Q: The target is a HEPN domain-containing protein from Fluoribacter gormanii.

Target sequence: MLLDSLIKMYIVLGGSIIESITKIYLKGKCGKCFDKKSEYLFTKGIIDKKLKDDLNWVWSLRSNIHLYDMPHREYDSTHYARLSVVRCNLALEKLKSCLQEYSDN

Starting binder: EIIEEIIEILKEAPKVFEKSRDKFSDEENELLDLLLKYLFKLYEIIVDIYKNAGDKDIKKDIEDTAFSDLSSFLYSLLFIIKKYA

Predicted complex (target, then binder):
């Protein structure tokens, strides 16, 4: 429960950062819905398919955080939490790098 | 301001956690170490986009969303470390 709550809050934070980054770099360039933003980034070649999937995953979890469940007892819940945090963080770092590189052109 | 508050908490959280390590399992300590490490990285990302925003309305939005969520996470993390340690 306590650990689950921290991971949920981390995902919410990740989604907020994704929102802020995309608002800055995509202002006026595409629709406001996140699916349009991630698709725009992909079709322009700014991000690859893996990153698009990871960003959509973070956004989906944030939008449905009340439905996010920790794994069953036969899975290490701490391990699953670590993987979720790692996936979210790598996606954010890569997104920042991709957008910064693109905007520098 | 919220940015100064956040960095002060980020500097103190590892110190508070070090005092509480024996109250957590090895697995919980590993996760908390990871969370603290990544929070510093996320803070750096938010500060960078904030400094480069250029528009007062965008800066305000970042304060109200990303910095606010970071602050909320930090307070919850400290609450857990202090109370359940």
């Amino acid at each position: 429960m306590l650990l689950d709550s921290l991971i949920k809050m981390y995902i919410v934070l990740g989604g907020s950062i994704i929102e802020s980054i995309t608002k800055i770099y995509l202002k006026g360039k595409c629709g406001k819905c996140f699916d349009k933003k991630s698709e725009y980034l992909f079709t322009k070649g700014i991000i690859d398919k893996k990153l698009k999937d990871d960003l959509n995953w973070v956004w989906s979890l944030r939008s449905n955080i009340h439905l996010y469940d920790m794994p069953h007892r036969e899975y290490d819940s701490t391990h699953y939490a670590r993987l979720s945090v790692v996936r979210c963080n790598l996606a954010l770092e890569k997104l920042k790098s991709c957008l910064q590189e693109y905007s520098d052109n | 301001e919220i940015i100064e508050e956040i960095i002060e908490i980020l500097k103190e959280a590892p110190k508070v956690f070090e005092k509480s390590r024996d109250k957590f399992s090895d697995e919980e300590n590993e996760l908390l170490d990871l969370l603290l490490k990544y929070l510093f990285k996320l803070y750096e990302i938010i500060v960078d986009i904030y400094k480069n925003a250029g528009d007062k309305d965008i800066k305000k939005d970042i304060e109200d969303t990303a910095f606010s969520d970071l602050s909320s996470f930090l307070y919850s993390l400290l609450f857990i470390i202090k109370k359940y340690a």

A: All structures and affinity changes here are predictions, with no measurements behind them.

Q: What happens when the binder takes L35R, L42V, D48E and A53V?

A: This variant is expected to reduce affinity sharply. In the starting design, helix 2 residues Leu35 and Leu42 both contact target Tyr10. Putting a charge into that hydrophobic patch may be costly, but the variant has no reliable modelled placement, so the cause is uncertain.

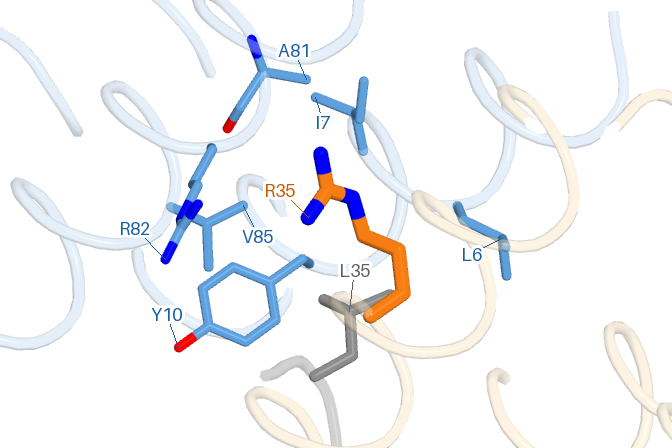
L35R near target Tyr10 and Val85, with the old side chain gray, the new one orange and target residues blue. In every panel, a dashed line is a polar contact in that particular model; the description keeps to bonds found in a majority of the models.

Q: And L42R, I46F, I49L and D69E?

A: A large drop in affinity is expected. Arg42 hydrogen-bonds to target Tyr10 but loses leucine's contact with target Leu13. Leu49 keeps only target Ile21, Glu69 loses the hydrogen bond to target Ser16, and salt bridges to target Lys23 and Lys27 disappear. The larger side chains may be prying the surfaces apart.

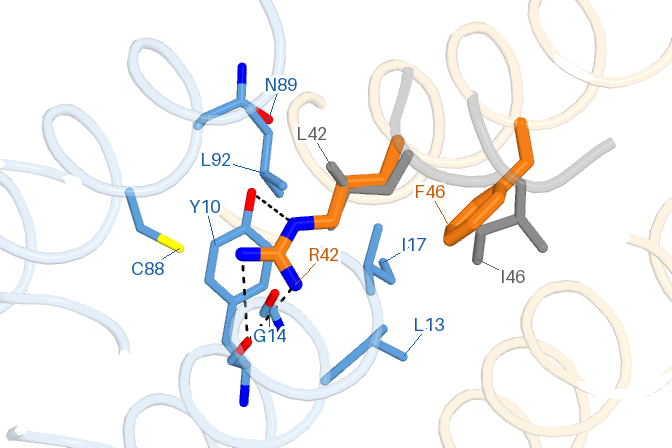
L42R and I46F beside target Tyr10, Leu13 and Ile17.

Q: What does E27Q do alone?

A: It should leave affinity essentially unchanged. Glutamine keeps the contact with target Thr78 and adds Tyr75, suggesting that this helix 2 position needs no charge.

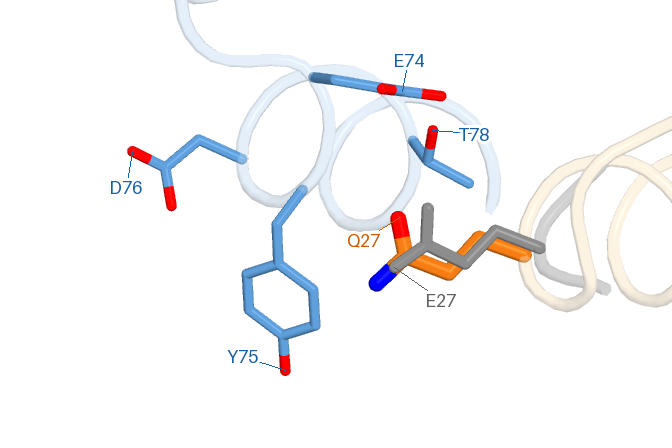
E27Q near target Tyr75 and Thr78.

Q: How about L35D, L42T, D61S and L70I?

A: They are expected to reduce affinity greatly, and no dependable complex emerges. Asp35 brings charge where leucine met target Tyr10 and Val85, while Ser61 cannot replace aspartate's salt bridge to target Lys23. Either could contribute, but neither is isolated.

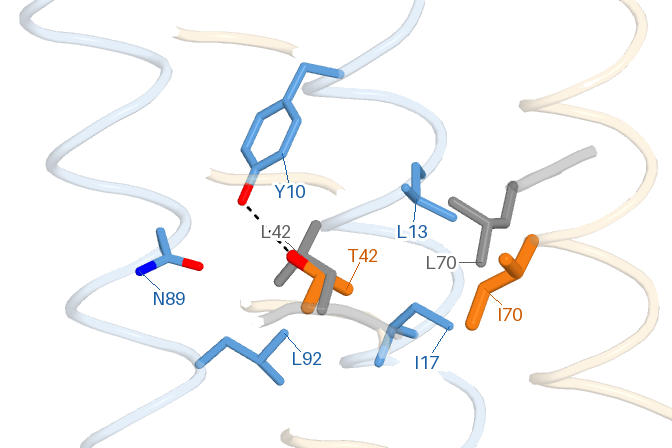
L42T and L70I with target Tyr10, Leu13 and Ile17.

Q: What about L31F, I49R, A53M and A66I?

A: Expected affinity falls steeply, and the binder's position is uncertain. Leu31 originally nestles among target Leu3, Ile7, Ala81 and Arg82, and Ile49 lies against target Ile21 and Ile24. Bulk at the first site or charge at the second may fit poorly.

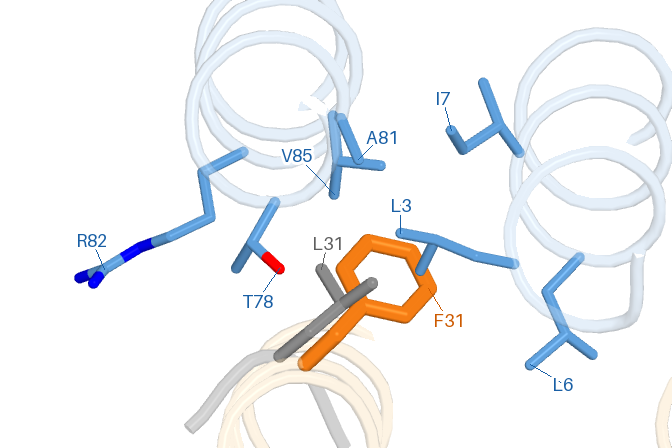
L31F among target Leu3, Ile7, Ala81 and Arg82.

Q: And N52R?

A: It is expected to enhance affinity, and this variant becomes the reference. Asn52, in helix 2, has no lasting target contact. The longer arginine hydrogen-bonds to target Tyr25 and touches Gln100, which apparently outweighs lying near the positive target Lys96.

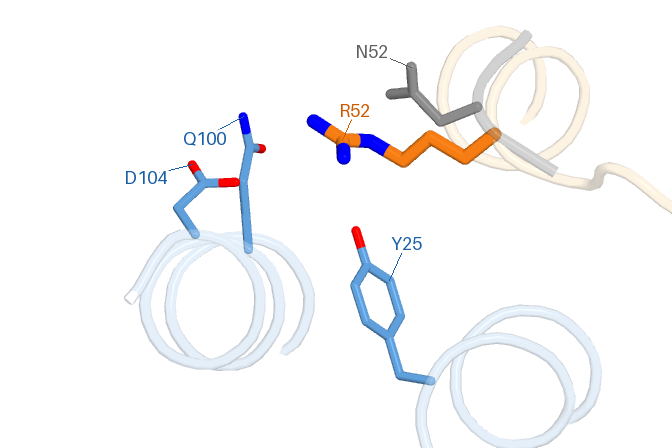
N52R with target Tyr25 and Gln100.

Q: What does L70F do to that reference?

A: No real change in affinity is expected. Both side chains reach from helix 3 to target Leu13, and the ring finds no additional partner.

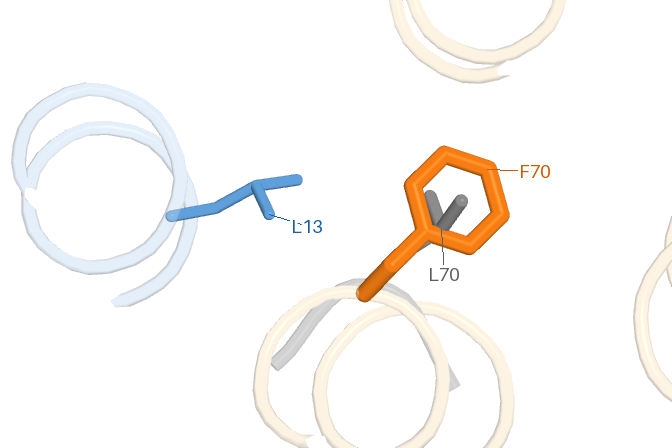
L70F beside target Leu13.

Q: Suppose L70F comes with I3L, I49L and R52I?

A: Expected affinity stays about level. Ile52 trades arginine's hydrogen bond for nonpolar contact with target Ile24 and Tyr25, perhaps an even exchange. Leu49 keeps most of isoleucine's partners, and binder position 3 stays off the interface.

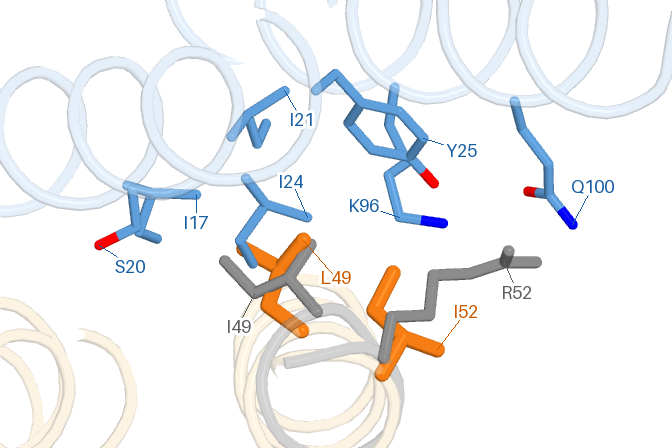
I49L and R52I near target Ile21, Ile24, Tyr25 and Lys96.

Q: What follows from L34T?

A: The substitution is expected to be roughly neutral for affinity. Threonine still touches target Arg82 and Val85, so this helix 2 position seems to tolerate a smaller, more polar residue.

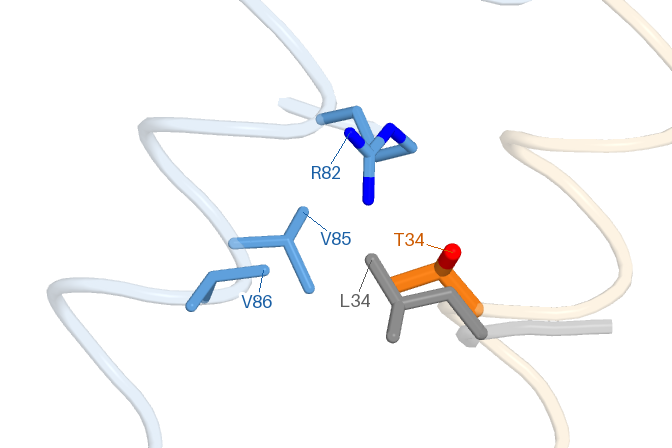
L34T against target Arg82 and Val85.

Q: And E27L, L31I, R52Q and I80V?

A: This combination is expected to reduce affinity. Ile31 loses target Ala81 and Arg82, Val80 loses target Leu2, and Leu27 only grazes the surface. Gln52 keeps the hydrogen bond to target Tyr25 but misses Gln100. Several small losses may add up.

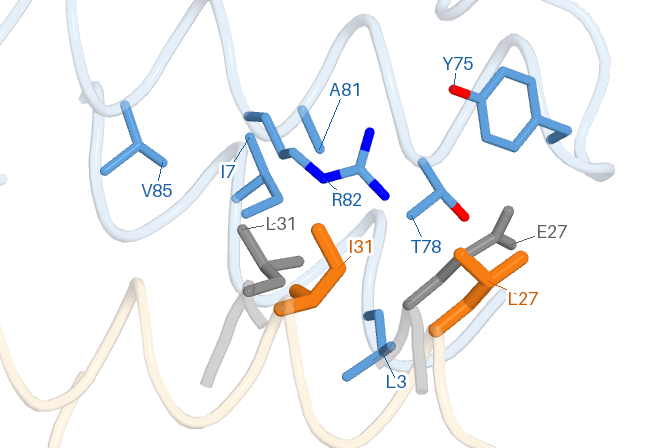
L31I and E27L near target Leu3, Thr78 and Arg82.

Q: What about L31W by itself?

A: A severe loss of affinity is expected. Tryptophan touches the same target residues as leucine, but binder Leu34 and Leu35 both lose target Val85. The large ring probably wedges this part of helix 2 away.

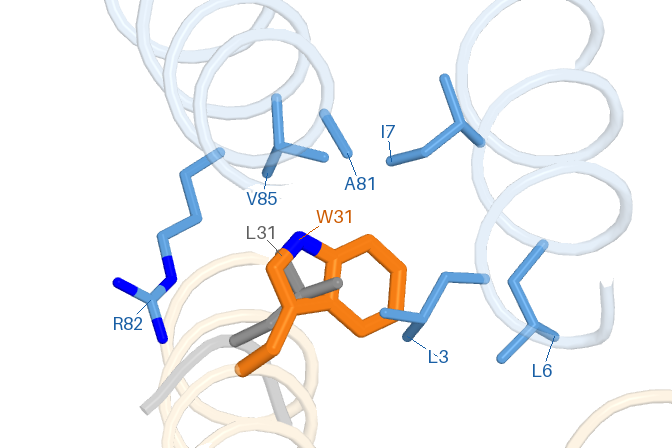
L31W among target Leu3, Ile7, Ala81 and Val85.

Q: How does R52L compare?

A: Affinity is expected to hold steady, so Arg52 stays. Leucine rests against target Tyr25 without a hydrogen bond and removes the charge near target Lys96. Reaching the tyrosine may matter more than the type of contact.

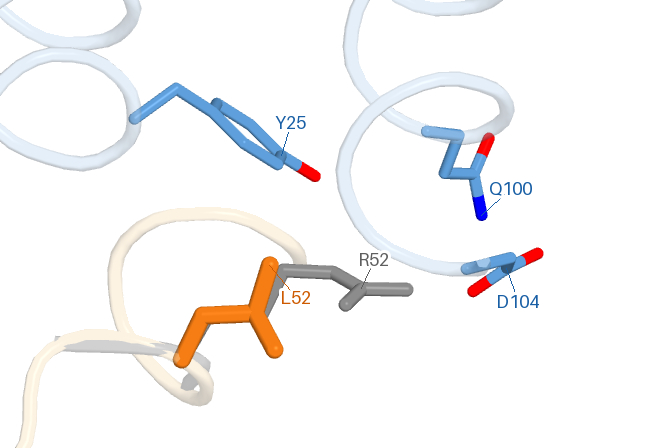
R52L near target Tyr25 and Gln100.

Q: What of E27T, L31K, A66G and D69Q?

A: Together they are expected to lower affinity. Lys31 forms a salt bridge with target Asp4 but keeps only Leu3 of leucine's partners, probably a poor trade. Gly66 gives up contact with target Ser16, Thr27 merely brushes target Thr78, and Gln69 preserves aspartate's contacts.

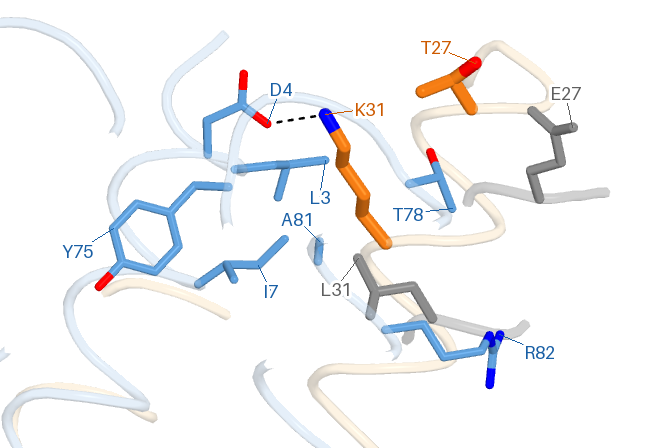
L31K and E27T with target Leu3, Asp4 and Thr78.

Q: And E27Q, I49K, D61Q and S76K?

A: Much weaker binding is expected. Lys49 places a charge against the hydrophobic target Ile21 and Ile24, while Gln61 cannot form a salt bridge with target Lys23. Binder Asp48 also loses its salt bridge to target Lys96. E27Q is neutral alone, so the other substitutions are likelier causes.

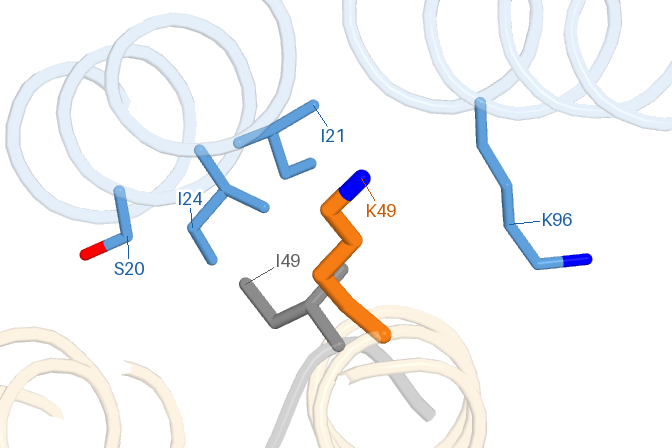
I49K beside target Ile21, Ile24 and Lys96.

Q: What does L31N do?

A: It is expected to reduce affinity drastically. Asparagine touches target Leu3 and Thr78 but loses Ile7, Ala81 and Arg82. Taken with L31W, this suggests a pocket that needs both hydrophobicity and roughly leucine's size.

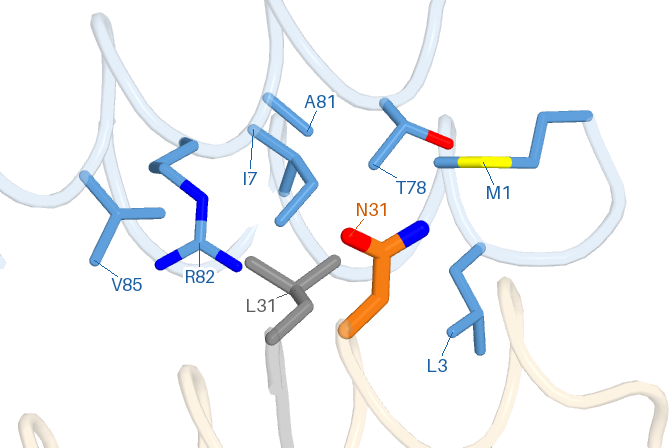
L31N among target Leu3, Ile7, Thr78 and Ala81.

Q: How about L42N, I46V, S72I and I80F?

A: These are expected to enhance affinity, and all four enter the reference. Asn42 gives up some nonpolar contacts but hydrogen-bonds to target Tyr10 and, like Val46, still touches target Ile17. In helix 3, Phe80 keeps target Leu6 and exchanges Leu2 for Leu3, while Ile72 only skims target Met9. The hydrogen bond or the ring could help, but their effects cannot be separated.

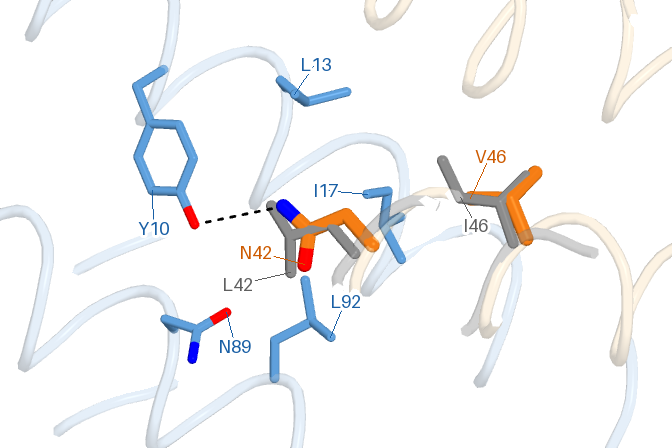
L42N and I46V near target Tyr10, Ile17 and Asn89.

Q: And K41R, I49L, S76G and A85Q on that design?

A: Expected affinity rises, making this variant the reference. Arg41 retains the salt bridge to target Glu93, Leu49 adds target Ile24, and binder Asn42 gains a hydrogen bond to target Asn89. Gly76 has less contact with target Met9, and Gln85 has no steady partner. I49L also appears in neutral and weaker variants, so it cannot take the credit alone.

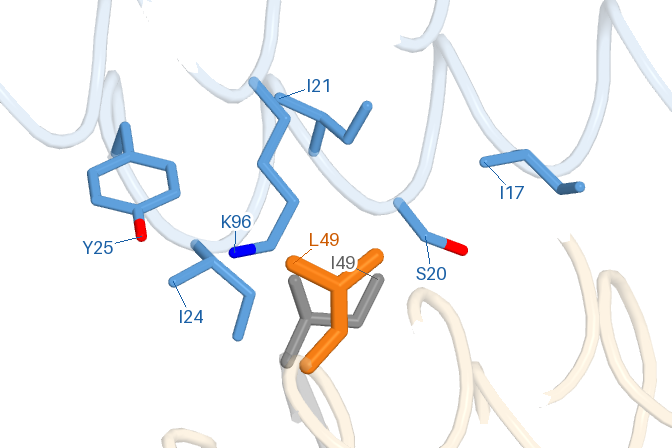
I49L against target Ser20, Ile21, Ile24 and Lys96.

Q: What happens with E30Y, Y38F, I62F and L70Y?

A: The set is expected to reduce affinity substantially. Phe38 keeps tyrosine's contacts with target Val85, Val86 and Asn89, and the other rings all add contacts. Binder Asn42 loses target Ile17 and binder Asp48 fits less closely against target Lys96, but these changes hardly explain so large a drop.

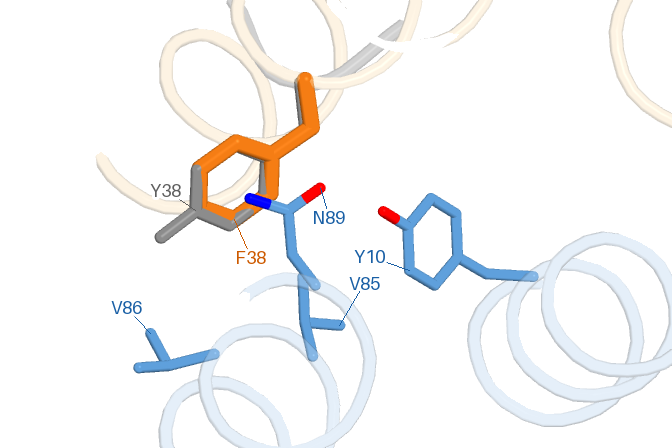
Y38F beside target Val85, Val86 and Asn89.

Q: And L31G, Y38V, R41N and A66T?

A: Here the expected loss of affinity is large. Gly31 all but empties leucine's pocket, Val38 loses target Val86, and Asn41 replaces the salt bridge to target Glu93 with a hydrogen bond. Thr66 adds hydrogen bonds to target Ser16 and Ser20, apparently too little to compensate.

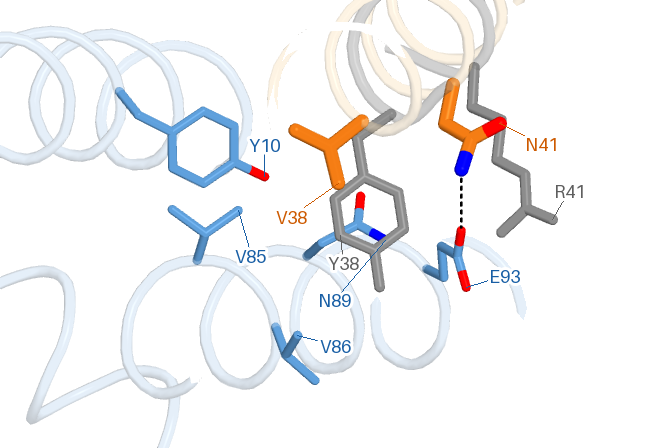
Y38V and R41N near target Val85, Asn89 and Glu93.

Q: Which design is best overall?

A: The one carrying K41R, L42N, I46V, I49L, N52R, S72I, S76G, I80F and A85Q. It is expected to enhance affinity greatly over the start, and its interface is modelled with confidence.

Its sequence: EIIEEIIEILKEAPKVFEKSRDKFSDEENELLDLLLKYLFRNYEIVVDLYKRAGDKDIKKDIEDTAFSDLSIFLYGLLFFIKKYQ

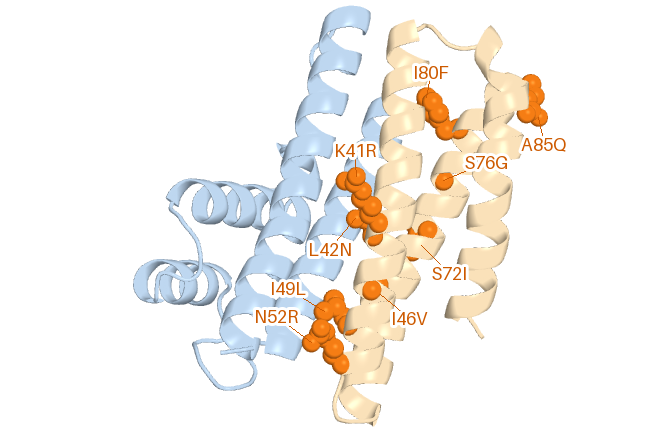
The final complex, with the target pale blue, the binder pale orange and side chains that differ from the start as orange spheres.

Q: What does this target want from a binder?

A: The predictions favor two helices laid across its hydrophobic surface. On helix 2, the clearest preference is leucine at position 31, by target Leu3 and Ala81. Binder Leu35 and Tyr38 cover target Val85, and an aliphatic residue at 49 covers target Ile21 and Ile24. Position 42 accommodates an asparagine that hydrogen-bonds to target Tyr10 and Asn89, and position 52 benefits from reaching target Tyr25, as arginine or leucine does.

On helix 3, the best design sets Leu70, Phe73, Leu77 and Phe80 along target Leu3, Leu6, Met9 and Leu13, with Asp69 hydrogen-bonded to target Ser16. It also pairs binder Arg41, Asp48, Asp55 and Asp61 with target Glu93, Lys96, Lys27 and Lys23, respectively, though none of these salt bridges is tested alone.

The predictions argue against very bulky or polar residues at 31 and, from combined substitutions only, against charge at 35 or 49 and adding several aromatic rings at once.